A lone phenylalanine sat in the middle of the target site, on a helix that also presented leucines and several acidic side chains, with a short loop nearby. The target was a bacterial STAS domain-containing protein, and the binder was a 71-residue minibinder that faced it with two helices.

Target sequence: MKFTIDKHEKYVIIQPHVELLDGDSAPKIKLEFLLRNSGGQRNIVFDLSHVKDADSSGLRTGLLAHRLCKAAGGVFILACANQRIKNLISVCKLDGVLTVAPNTAEAEDLIFSKELEKDLRGATEEG

Starting binder: MSLTPKLYEVILEEVPKNRGKLSEETIQQLIRKFARMERKFAHSPKINEASYEKAKAEVKSEIAEAVKEAQ

Folding the sequences together gives this model.
Amino acid sequence: MKFTIDKHEKYVIIQPHVELLDGDSAPKIKLEFLLRNSGGQRNIVFDLSHVKDADSSGLRTGLLAHRLCKAAGGVFILACANQRIKNLISVCKLDGVLTVAPNTAEAEDLIFSKELEKDLRGATEEG
Amino acid sequence: MSLTPKLYEVILEEVPKNRGKLSEETIQQLIRKFARMERKFAHSPKINEASYEKAKAEVKSEIAEAVKEAQ
Repeated sequence: MKFTIDKHEKYVIIQPHVELLDGDSAPKIKLEFLLRNSGGQRNIVFDLSHVKDADSSGLRTGLLAHRLCKAAGGVFILACANQRIKNLISVCKLDGVLTVAPNTAEAEDLIFSKELEKDLRGATEEG
Repeated sequence: MSLTPKLYEVILEEVPKNRGKLSEETIQQLIRKFARMERKFAHSPKINEASYEKAKAEVKSEIAEAVKEAQ
């Protein structure tokens, strides 16, 4: 399985080259999320442009990444999710947990917004 | 690192100067707007003193506009 990895100063965009997020692809994707987390990456955009469908294994891997990013003080964003994936998120009642953006540009804007919000709060406390 | 000014640091410097004049809702709106400006500036193929000064002026103008609207 191949990934496109686009590293930026405050985030990384990870695009898996798979059509299915399932029990076959999920372990390799999980390893990538764990690697990024151990390397100090706290903001991850998971670009689903190639992904046609997902099952519970795929969603569970997304929940892991969400938890890792949140614990590090960052965010995990699913970009370019198709309607099947959005429906699965809704059926599983994860709309309030997993963050979805229509494209990577909007995901990047959200990350910059969250980072600015944190830094502005910190600046007023310590100066 | 210090060879090229960062718009992000300008935002961190300028917003606190006016925090007492702005509601938290307005600050959140400015943060979203400034995040988009930072993304566009960071991806610009030509970053120089002129483009930086223009972007800095835009940040200050947006804050000034928000302060005026809040009154």

All structures and outcomes were computed rather than measured, with each effect judged by comparing how the predicted interfaces ranked.

Round 1 tried P5M, which greatly improved predicted binding and became the current lead. The proline, early in binder helix 1, had no stable contact with the target, whereas methionine lay against target loop residues E9 and K10. Hydrogen bonds also appeared from binder S2, R39 and H43 to target E9, the A105 backbone and E108, respectively. The gain may have reflected both the longer side chain and a better seating of the whole binder.

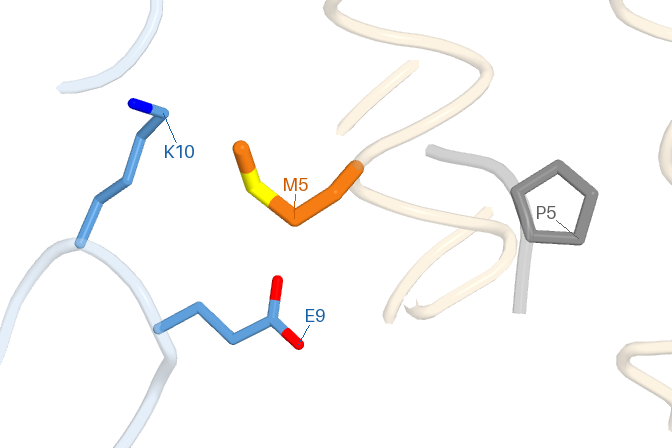
P5M near target E9 and K10, with the old binder laid onto the new pose, the old side chain gray, the new one orange and target residues blue. Throughout, dashed lines are the polar contacts of just the one model drawn; the text goes by what most predictions agree on, which may be fewer bonds.

In round 2, P16Q improved predicted binding and was carried forward. Both side chains touched target L120, so the direct contact did not explain the result. Binder Y8 and I11 gained contact with target F112, and binder L12 with target L116, while helix 2 lost some contacts. Proline disrupts helical hydrogen bonding, and removing it perhaps let helix 1 settle differently.

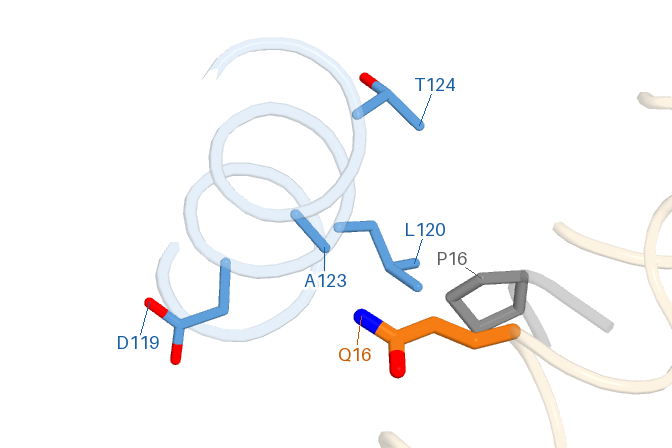
P16Q beside target D119, L120, A123 and T124.

M5Y, in round 3, sharply reduced predicted binding, so methionine stayed. In the current lead M5 rested against target K10, but tyrosine met E9 instead. Despite some new contacts elsewhere, binder Y8 and I11 lost target F112. A flexible chain seemed to suit this loop better than the ring of either proline or tyrosine.

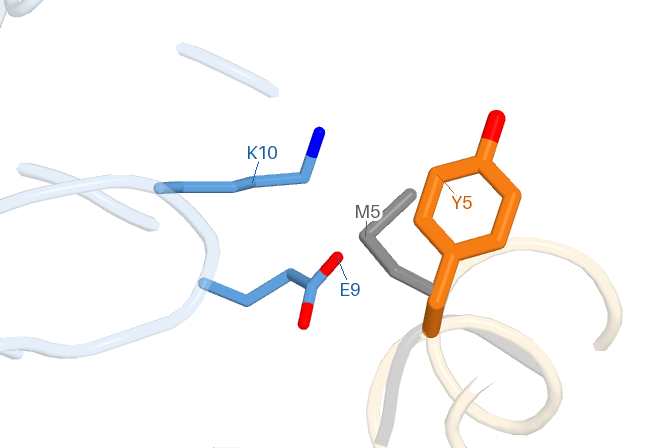
M5Y with target E9 and K10.

Round 4 tested I31L, and predicted binding was greatly reduced. On binder helix 2, isoleucine had touched target S113 and L116; leucine kept L116 but traded S113 for E117 and L120. The hydrogen bonds from binder S2 and H43 also disappeared. Because these side chains differ only in where they branch, shape probably mattered, and I31 was retained.

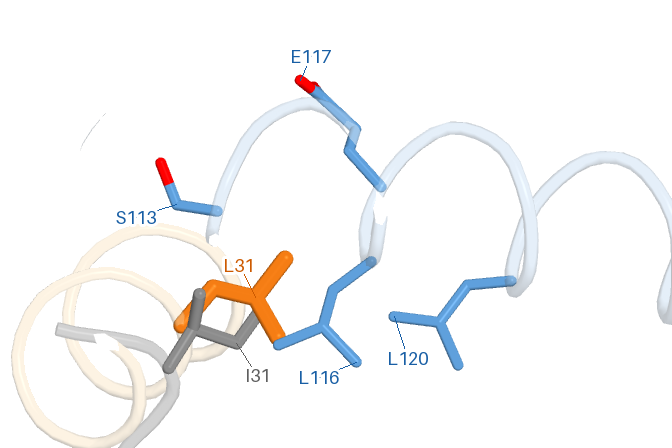
I31L among target S113, L116, E117 and L120.

With L12R in round 5, predicted binding was essentially unchanged, and the current lead stood. Arginine kept leucine's contacts with target L116 and D119 but lost L120. No salt bridge formed with the aspartate, so its hydrocarbon stem may simply have stood in for leucine.

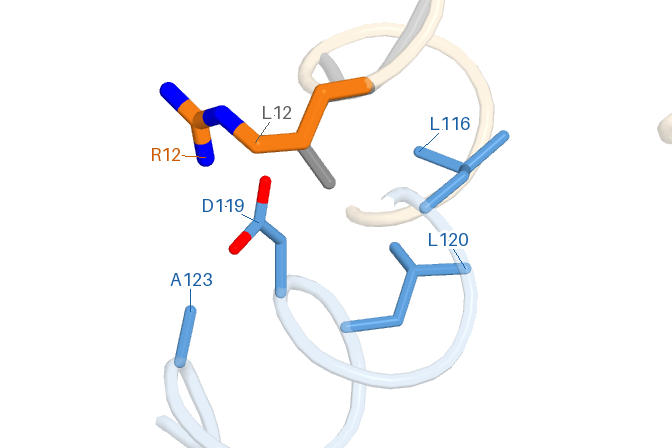
L12R facing target L116, D119, L120 and A123.

Round 6 brought E38L, which improved predicted binding and joined the current lead. Glutamate and leucine both lay against target F112, but a nonpolar side chain was plausibly the better neighbor for that ring, since burying a carboxylate costs it favorable contact with water. Among other shifts, binder R19 gained a hydrogen bond to target T124, while binder I11 and F34 lost touch with the ring.

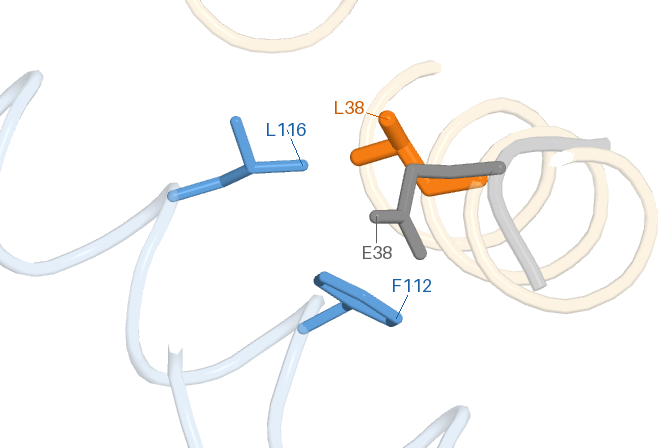
E38L next to target F112 and L116.

R19L, the replacement in round 7, left predicted binding about the same and was not kept. Arginine had hydrogen-bonded to target T124 and the backbone of L120, whereas leucine only grazed T124. Those bonds may have been worth little, or a renewed contact between binder Q16 and target L120 may have compensated.

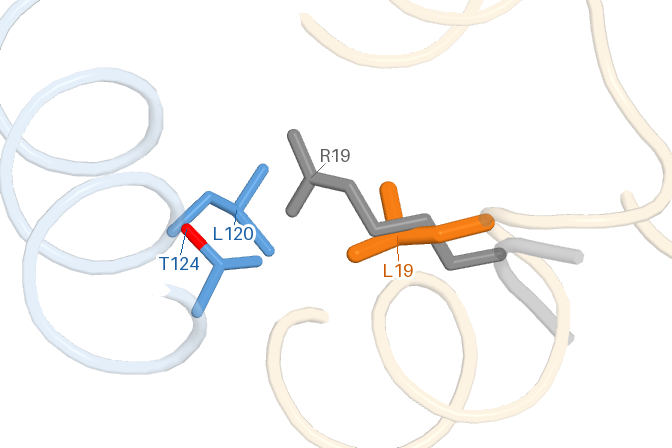
R19L near target L120 and T124.

In round 8, L12F made no appreciable difference to predicted binding, and leucine remained. The ring kept the contacts with target D119 and L120 and exchanged L116 for A123. The position apparently had room for extra bulk without rewarding it.

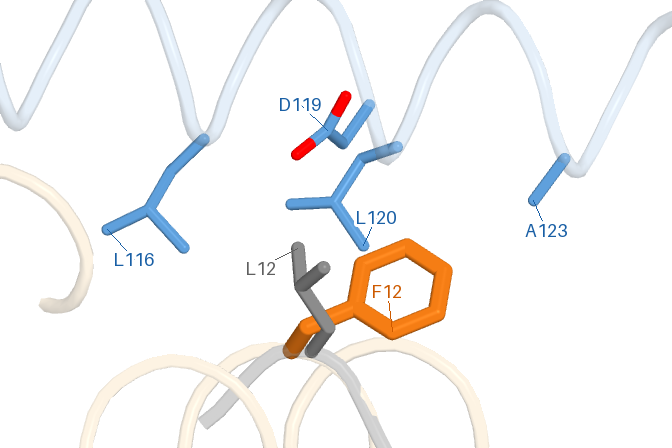
L12F alongside target L116, D119, L120 and A123.

Round 9 tried Y8F, and predicted binding held level. Tyrosine had hydrogen-bonded to target D119 and the backbone of E115 and L116. Phenylalanine lost those bonds but still nestled among target K10, F112, E115 and L116, suggesting that the hydroxyl added little to what the ring supplied. The current lead kept tyrosine.

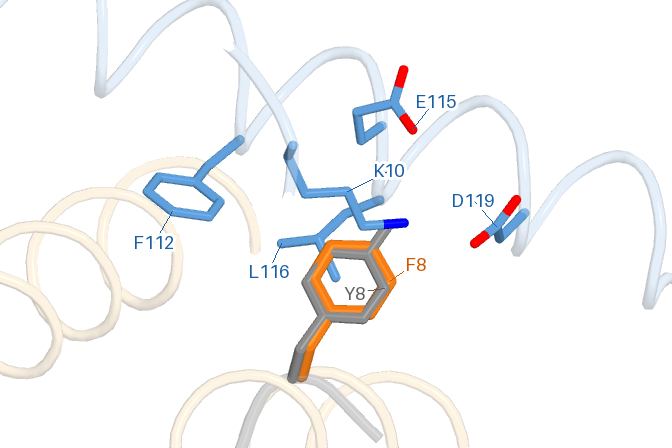
Y8F amid target K10, F112, E115, L116 and D119.

E14Q left predicted binding effectively unchanged in round 10 and was set aside. Neither residue made a lasting contact with the target, which fitted the indifference to losing this charge.

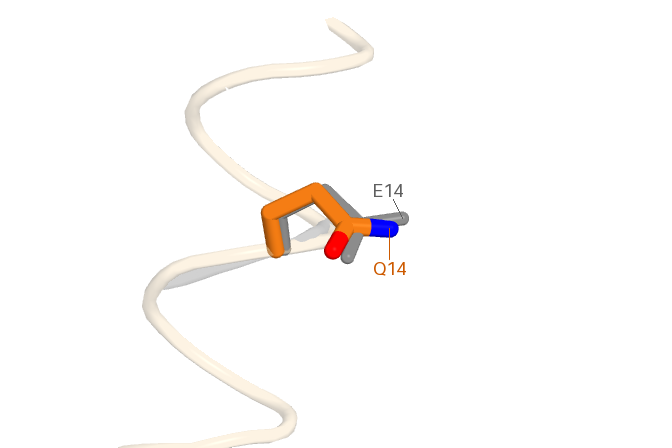
E14Q on the binder, with no target residue close enough to be drawn.

After R19W in round 11, predicted binding was much as before, so arginine stayed. Tryptophan swapped the hydrogen bonds to target L120 and T124 for surface contact with the same residues. With arginine, leucine and tryptophan ranking alike, this edge position looked permissive.

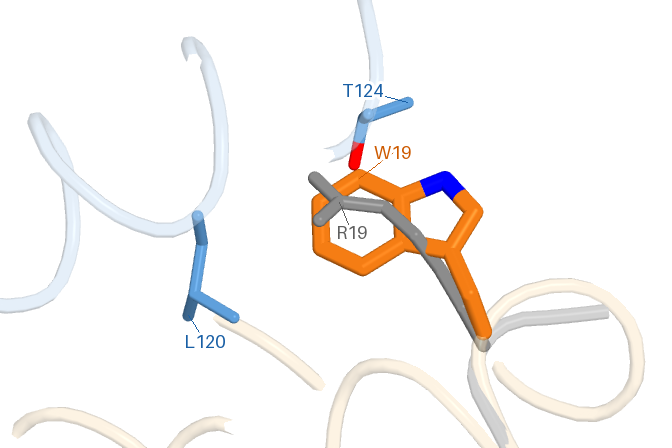
R19W with target L120 and T124.

Round 12 tested R36K, which had no clear effect on predicted binding and was not adopted. Lysine leaned against target D109 as arginine had, preserving a long, positively charged side chain beside an acidic one.

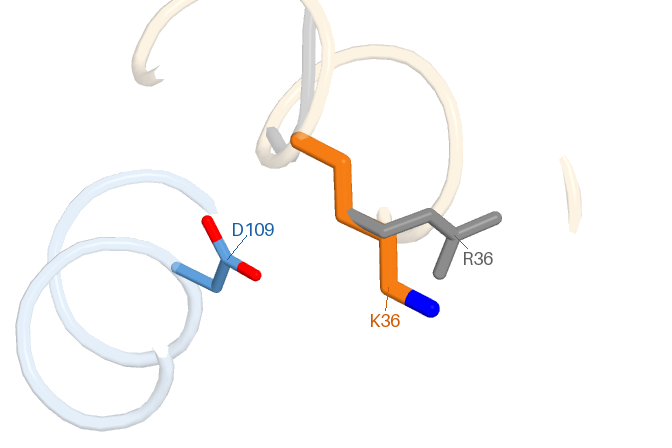
R36K beside target D109.

R39I, in round 13, reduced predicted binding by a wide margin and was rejected. Arginine had stretched across target A105, E108, D109 and F112, forming a salt bridge with D109. Isoleucine reached only E108 and F112, and binder A35 and H43 each lost a contact as well. The missing charge and the shorter reach were both likely causes, which this replacement could not separate.

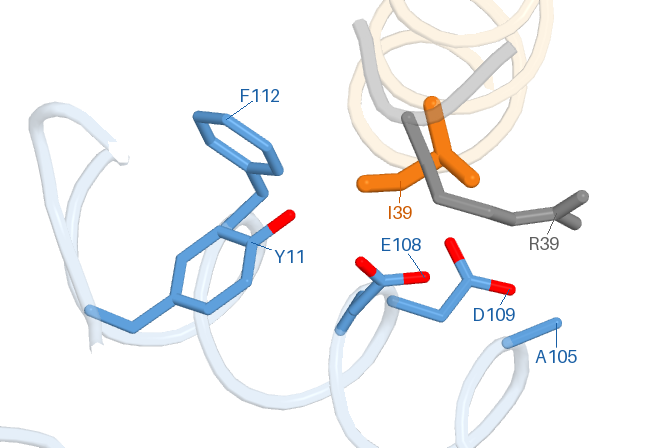
R39I among target Y11, A105, E108, D109 and F112.

In round 14, A35M strongly reduced predicted binding, and alanine was retained. Its methyl group had sat against target D109, F112 and S113. The methionine variant could not be placed reliably on the target, leaving no new contacts to interpret. A reasonable inference was that the helices approached too closely here to admit a long side chain.

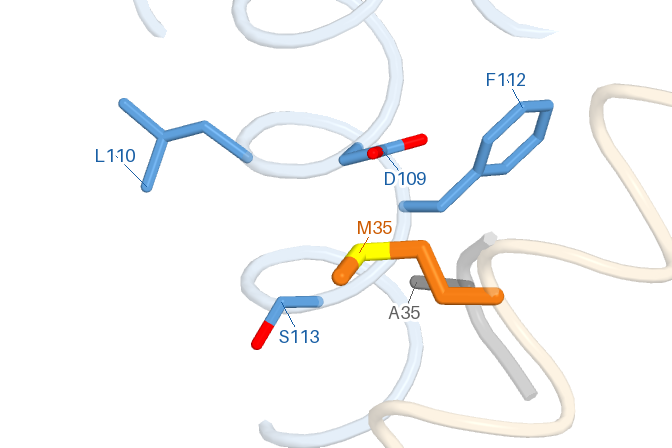
A35M with target D109, L110, F112 and S113.

Round 15 introduced V15L, with predicted binding roughly unchanged, and valine stayed. Both residues touched target L120. Binder Q16 and R19 gained contacts around that leucine, while binder L12 lost target L116 and binder I31 lost target L120, so gains and losses may have cancelled.

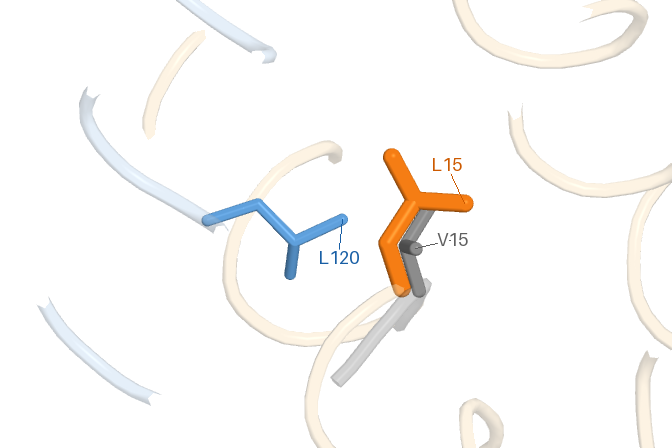
V15L next to target L120.

Q28L, in round 16, neither improved nor reduced predicted binding noticeably and was not carried forward. Glutamine had only brushed target E117, and leucine made fuller contact. A nonpolar group presumably had little to gain from this charged neighbor.

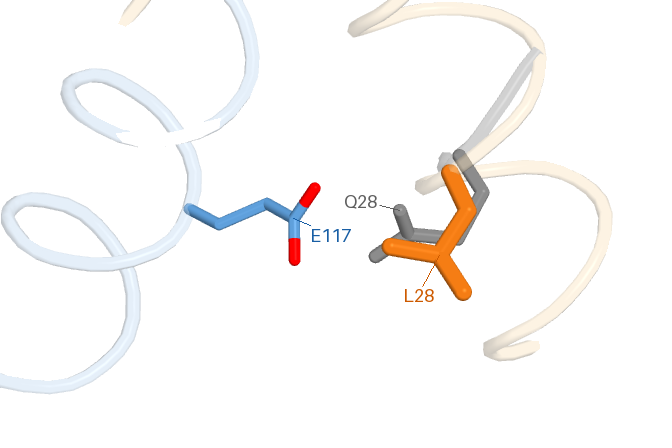
Q28L near target E117.

The best design overall was P5M+P16Q+E38L, with a confidently modelled interface and greatly improved predicted binding relative to the start.

Final binder: MSLTMKLYEVILEEVQKNRGKLSEETIQQLIRKFARMLRKFAHSPKINEASYEKAKAEVKSEIAEAVKEAQ

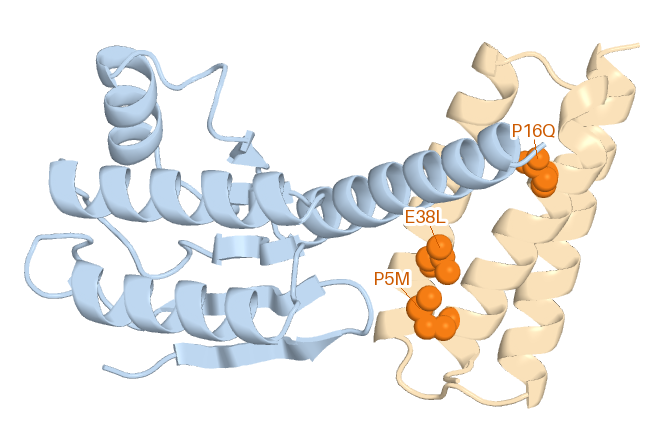
The whole final complex, with the target pale blue, the binder pale orange and the side chains that differ from the start as orange spheres.

The predictions favored a binder whose helix 2 closely matched the target helix. That meant a small alanine at position 35, isoleucine at 31 against target S113 and L116, a nonpolar leucine at 38 against target F112, and arginine at 39 to pair with target D109. On binder helix 1, they favored a flexible methionine at 5 beside target E9 and K10, and glutamine over proline at 16. Tyrosine and phenylalanine served about equally at binder position 8, and positions 12, 14, 15, 19, 28 and 36 tolerated the replacements tried without benefiting. The binder choices to avoid, by these predictions, were proline at 5 or 16, tyrosine at 5, leucine at 31, a long side chain at 35, glutamate at 38, and a short, uncharged residue at 39.